# Substitutions in a nanobody against sigma-70 region 2

The nanobody covered a helical surface of sigma-70 region 2 from Actinomycetes, where acidic and basic side chains lay among leucines and alanines. Every complex described here was modelled, and every binding outcome was a prediction, with nothing measured.

Target sequence: MGDLDEAASVFTGVRPRLFGIAYRMLGSASEADGLLQDVWLRWQATDRSVVDNPGAFLATTTTRLAIDELRSARARRETYVGPWLRSRSTPARTRSWVPSAGRRWNSRS

Starting nanobody: QVQLVESGGALVQPGGSLRLSCAASGFTLRDYLVRWYRQAPGKEREWVAGMDSRSGSTSYEDSVKGRFTISRDDARNTVYLQMNSLKPEDTAVYYCNVLGYGRYWGQGTQVTVSS

Residues are numbered sequentially along each chain, without an antibody numbering scheme. All substitutions were in the binder, and each trial began from the working design, the best found up to that point.

## Trial 1: Arg35Lys/Gly100Arg

Arg35Lys/Gly100Arg weakened predicted binding. In CDR1, Arg35 had formed salt bridges with target Asp38 and Glu69, while the backbone of Gly100 in CDR3 hydrogen-bonded to the same glutamate. The variant could not be placed reliably. Lysine may have lacked the reach of arginine's broad guanidinium group, or a long side chain may have disturbed the loop at 100.

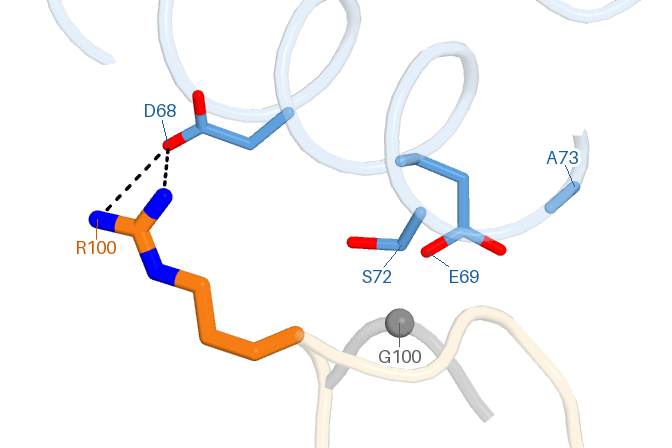
Gly100Arg near target Asp68, Glu69, Ser72 and Ala73, with the old side chain in gray, the new in orange and target residues in blue. Here and below, any dashes link polar atoms that lie close in one sampled model; the text follows the consensus of the predictions, so the two can differ.

## Trial 2: Leu33Ile/Thr58Ser

Leu33Ile/Thr58Ser appeared to favor binding in the model. In CDR1, Leu33 had rested against target Asp38 and Leu41, whereas isoleucine met Asp38 and Arg42. Position 58 in CDR2 only grazed the target with either side chain. The binder shifted, and its Asp52 lost contact with target Leu41. Isoleucine's branching may have suited the new seating, though neither substitution was tested alone. Both entered the working design.

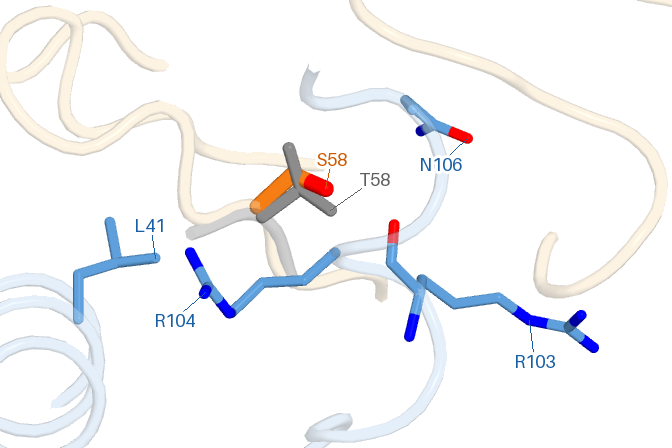
Thr58Ser near target Leu41, Arg103, Arg104 and Asn106, with the old binder overlaid on the new pose.

## Trial 3: Ile33Leu/Arg103Ser

Set against the working design, Ile33Leu/Arg103Ser was predicted to bind less well. Binder Arg103, in CDR3, had lain against target Glu31, formed a salt bridge with it and hydrogen-bonded to the backbone of target Leu26. Serine offered neither that length nor that charge, and the variant's placement was uncertain. Since the starting design had accommodated Leu33, the missing arginine seemed the likelier cause.

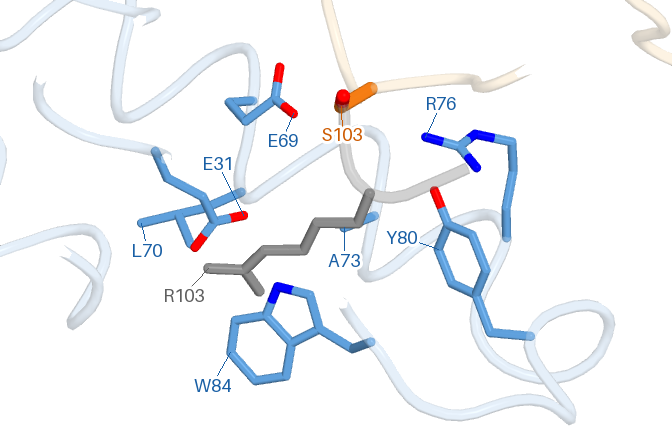
Arg103Ser overlaid on the earlier pose, near target Glu31, Glu69, Leu70 and Ala73.

## Trial 4: Gly56His/Arg103Leu

With Gly56His/Arg103Leu, computed affinity fell sharply. Gly56 in CDR2 had only brushed target Ser107, and no dependable complex emerged for the variant. Leucine, like serine, could not pair with target Glu31, again suggesting a need for arginine, although replacing a loop glycine may have added strain.

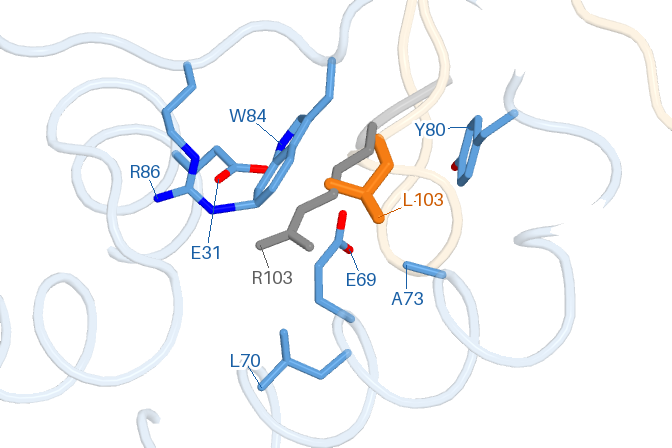
Arg103Leu overlaid on the earlier pose, near target Glu31, Glu69, Leu70 and Ala73.

## Trial 5: Ser57Val/Ser59Asn

The model suggested that Ser57Val/Ser59Asn left affinity higher than before. In CDR2, Ser57 had skimmed target Leu41, Gln44 and Ala45, and Ser59 had leaned on Leu41. In the adjusted pose, Val57 settled against target Gln44 and Ala45, and Asn59 against target Trp40. Slightly larger side chains probably filled this edge better, with valine supplying a nonpolar partner for alanine. The pair was carried forward.

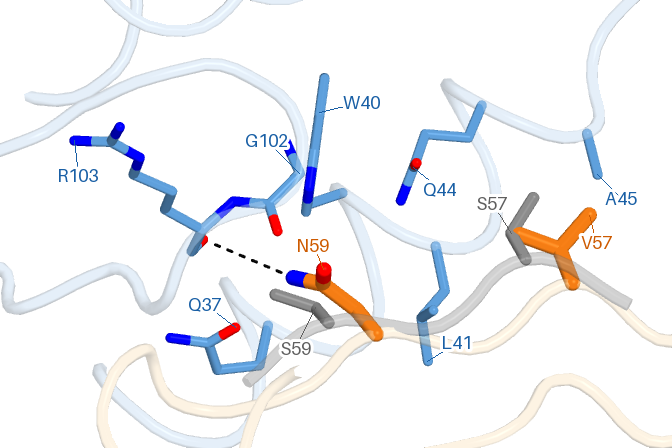
Ser57Val and Ser59Asn beside target Gln37, Trp40, Leu41, Gln44 and Ala45.

## Trial 6: Asn59Tyr/Gly100Tyr

Asn59Tyr/Gly100Tyr greatly weakened predicted binding. Binder Asn59 had contacted target Trp40, and the Gly100 backbone had bonded to target Glu69. With tyrosines in CDR2 and CDR3, the model found no convincing placement. Either ring could have crowded a closely fitted site.

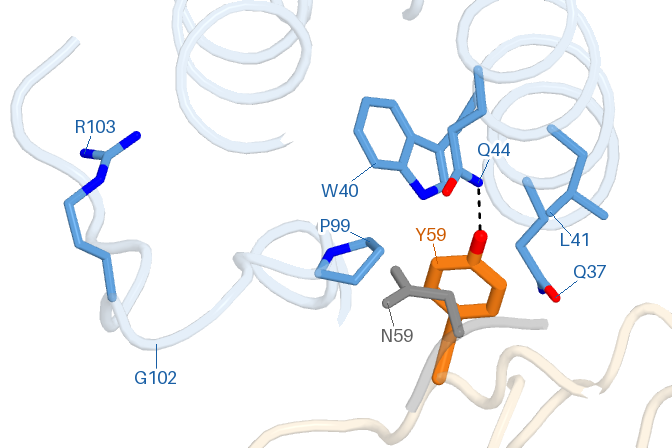
Asn59Tyr beside target Gln37, Trp40, Leu41 and Gln44.

## Trial 7: Tyr32Arg/Ser53Gly

Tyr32Arg/Ser53Gly appeared to favor binding in the prediction. Neither Tyr32 in CDR1 nor Ser53 in CDR2 had held a steady target contact. Gly53 made none either, and Arg32 approached target Arg76, a like charge. As the pose moved, binder Arg54 came to lie against target Arg42, and binder Tyr104 left target Tyr80. These contacts did not readily explain the gain. Both substitutions joined the working design.

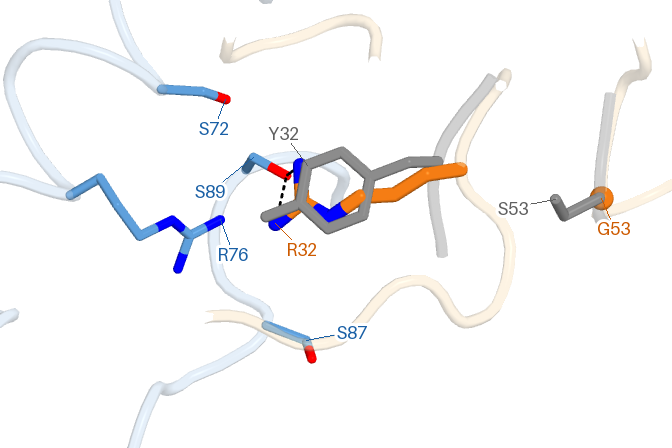
Tyr32Arg and Ser53Gly with target Ser72, Arg76, Ser87 and Ser89, the old binder overlaid on the new pose.

## Trial 8: Ile33Gln/Arg35His

The Ile33Gln/Arg35His variant was computed to be far inferior to the working design. Binder Ile33 had sat against target Asp38 and Arg42, and binder Arg35 had bridged Asp38 and Glu69. The variant had no trustworthy binding geometry. Short, mostly neutral histidine was unlikely to link those carboxylates, and glutamine gave up a compact nonpolar shape.

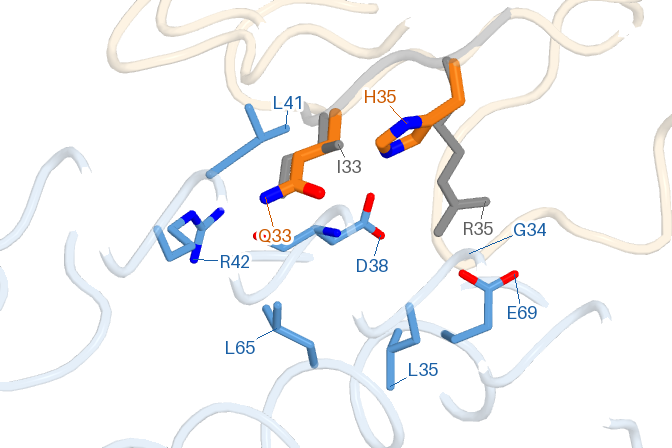
Ile33Gln and Arg35His overlaid on the earlier pose, near target Asp38, Leu41, Arg42 and Glu69.

## Trial 9: Arg32Ala/Ser55Arg

Predicted affinity declined with Arg32Ala/Ser55Arg. Ala32 removed the like-charge approach to target Arg76 and made no lasting contact. In CDR2, Ser55 had just reached target Ala45, whereas Arg55 pressed against Ala45 and the positively charged Arg42. The binder moved: its Arg54 left target Arg42, its Val57 left target Gln44, and Val57 and Asn59 met target Leu41. The larger side chain may have displaced a better CDR2 arrangement.

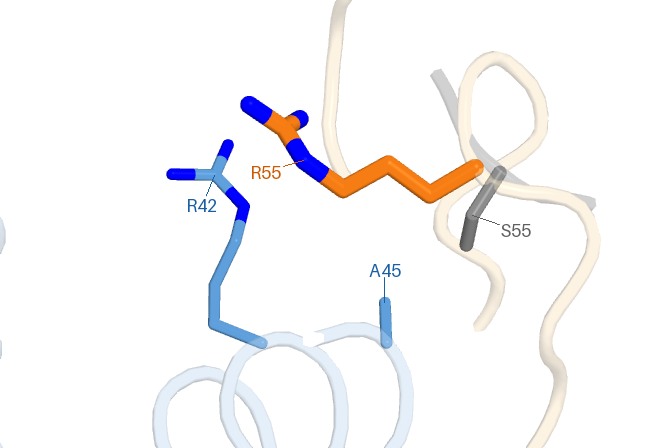
Ser55Arg beside target Arg42 and Ala45, with the old binder overlaid on the new pose.

## Trial 10: Gly26Leu/Val98Lys

The model put affinity much lower after Gly26Leu/Val98Lys. Position 26 in CDR1 had no regular target contact before or after. Val98, at the base of CDR3, had grazed target Glu69, but lysine formed no salt bridge there and the pose shifted. The contacts explained little, so altered loop support was one possibility.

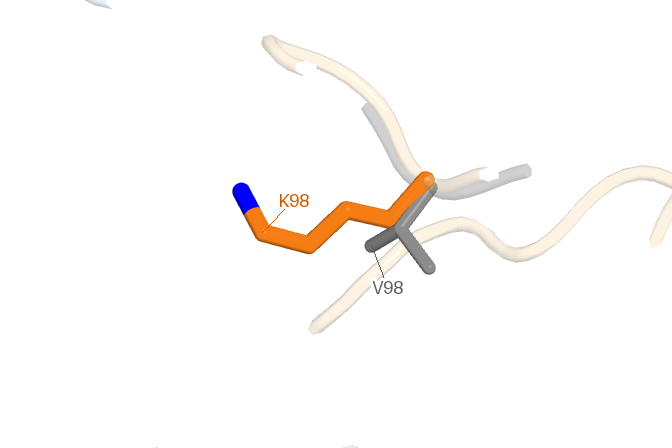
Val98Lys, with the old binder overlaid on the new pose and no target residue near enough to draw.

## Trial 11: Ser55Val/Gly100His

Ser55Val/Gly100His strongly weakened predicted binding. Binder Val55 made firmer contact with target Ala45 than serine had. His100 kept the backbone bond to target Glu69, lay against target Asp68 and Ser72, and hydrogen-bonded to both. However, the pose changed, and the bond between the backbones of binder Gly100 and target Ala73 disappeared. Glycine's close approach was perhaps worth more than the added contacts.

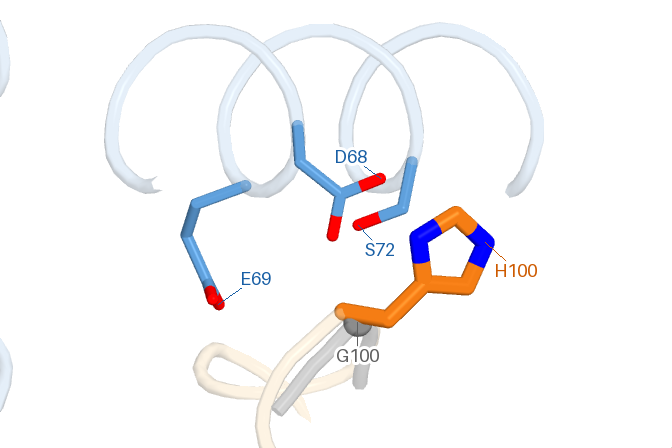
Gly100His beside target Asp68, Glu69 and Ser72, with the old binder overlaid on the new pose.

## Trial 12: Ser55Phe/Gly102Ser

Ser55Phe/Gly102Ser appeared to disfavor binding in the model. Binder Phe55 covered target Arg42 and Ala45. In CDR3, Ser102 retained glycine's backbone bond to target Glu69 and added a side-chain bond. Yet in the shifted complex, binder Arg35 lost its salt bridge to Glu69, and binder Arg54 left target Arg42. The new contacts seemed to come at the expense of more useful ones.

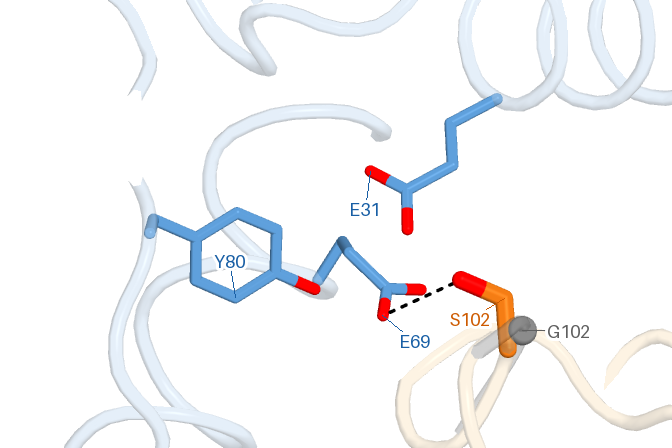
Gly102Ser near target Glu31, Glu69 and Tyr80, with the old binder overlaid on the new pose.

## Trial 13: Gly50Arg/Leu99Pro

Compared with the working design, Gly50Arg/Leu99Pro was predicted to bind far more weakly. Gly50 in CDR2 had lightly contacted target Leu41, and Leu99 in CDR3 had rested on target Glu69. The variant could not be positioned with confidence. Arginine may have been too bulky, and proline may have distorted the neighboring backbone that bonded to Glu69.

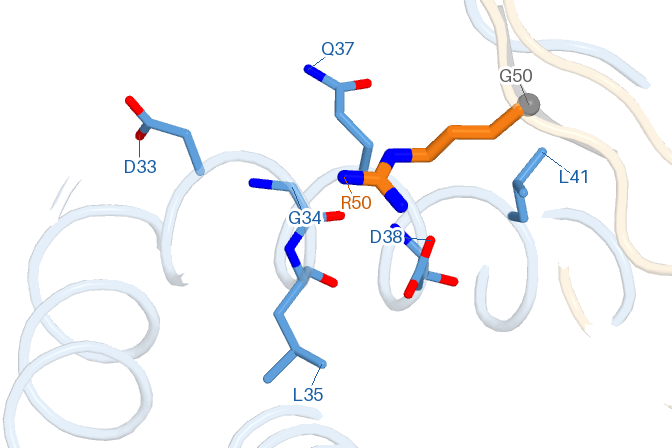
Gly50Arg overlaid on the earlier pose, near target Gly34, Gln37, Asp38 and Leu41.

## Trial 14: Gly26Phe/Arg35Lys

Computed affinity dropped steeply with Gly26Phe/Arg35Lys. Binder Phe26, like glycine, made no steady target contact. In a shifted pose, binder Lys35 lay against target Asp38 and kept that salt bridge, but lost the one to Glu69. Positive charge alone thus seemed insufficient, although replacing Gly26 could also have contributed.

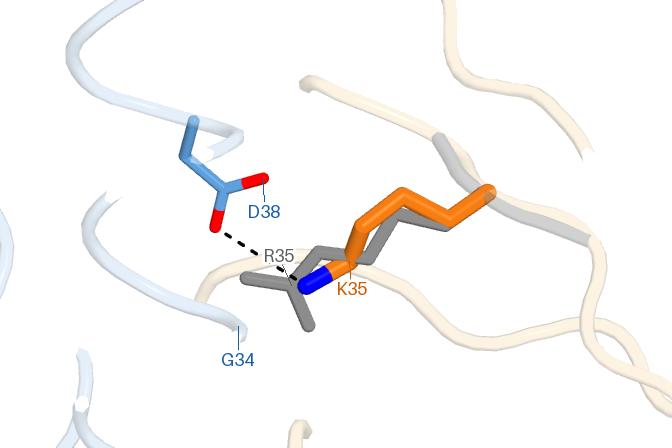
Arg35Lys beside target Gly34 and Asp38, with the old binder overlaid on the new pose.

## Trial 15: Val57Glu/Val98Lys

The model suggested that Val57Glu/Val98Lys left affinity far lower than before. The pose moved, and binder Glu57 still met target Gln44 and Ala45, but brought a charge to that neutral patch. Binder Lys98 again lost valine's slight contact with target Glu69. Its presence in trial 10 as well made it a suspect, without clearing the glutamate.

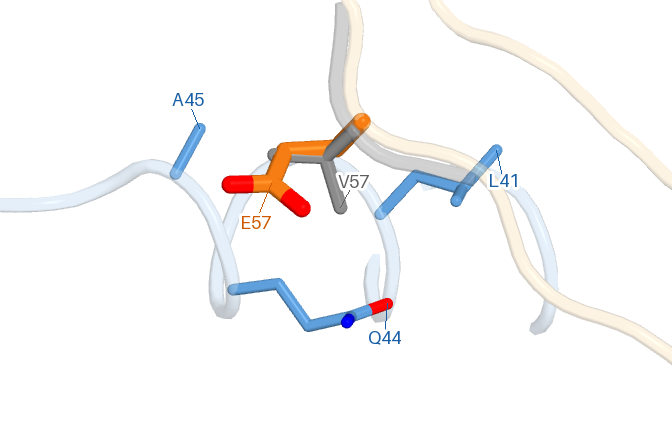
Val57Glu beside target Leu41, Gln44 and Ala45, with the old binder overlaid on the new pose.

## Trial 16: Leu99Phe/Gly100Glu

Leu99Phe/Gly100Glu greatly weakened predicted binding. Binder Leu99 had lain against target Glu69, while Gly100 bonded through its backbone to Glu69 and Ala73. No reliable arrangement was found for the variant. Both substitutions added bulk to a close-fitting loop, and glutamate probably also faced repulsion from target Asp68 and Glu69.

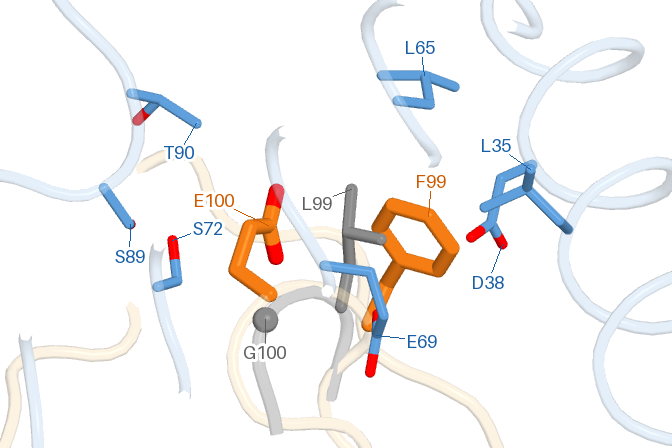
Leu99Phe and Gly100Glu overlaid on the earlier pose, near target Asp38, Leu65, Glu69 and Ser72.

## The final design

The best design came from trial 7 and carried Tyr32Arg/Leu33Ile/Ser53Gly/Ser57Val/Thr58Ser/Ser59Asn. It was predicted to bind far better than the starting nanobody, with a confidently modelled interface.

Final nanobody: QVQLVESGGALVQPGGSLRLSCAASGFTLRDRIVRWYRQAPGKEREWVAGMDGRSGVSNYEDSVKGRFTISRDDARNTVYLQMNSLKPEDTAVYYCNVLGYGRYWGQGTQVTVSS

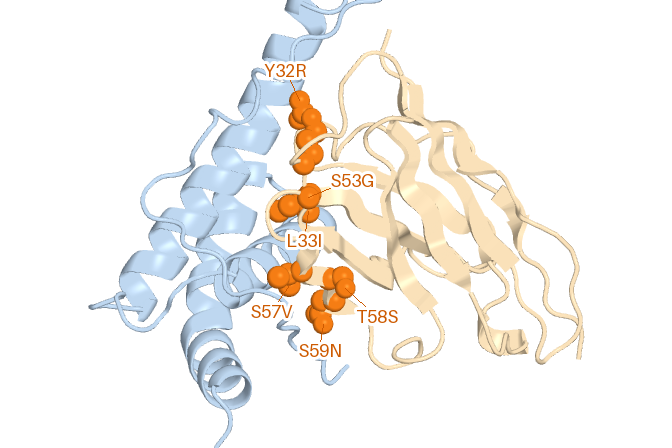
The whole final complex, with the target pale blue, the binder pale orange and side chains that differ from the start as orange spheres.

## What this target wants from a binder

The predictions favored arginines facing the target's acidic groups: binder Arg35 between Asp38 and Glu69, and binder Arg103 at Glu31 and the Leu26 backbone. They also favored a compact CDR3, with Leu99 against target Glu69, glycines at 100 and 102 offering backbone hydrogen bonds, and Tyr101 meeting target Arg76.

Along the target helix from Gln37 to Ala45, the preferred design used modest side chains: Ile33 against target Asp38 and Arg42, Val57 against Gln44 and Ala45, and Asn59 against Trp40. Binder Asp52 paired with target Arg42, and framework Trp47 rested on target Gln37. Like charges near binder Arg32 and Arg54 were tolerated.

The predictions argued against replacing Arg35 or Arg103, enlarging Ser55 or the glycines at 26, 100 and 102, or placing lysine at 98. Because substitutions came in pairs, these single-position preferences remained inferences, best supported where several variants agreed.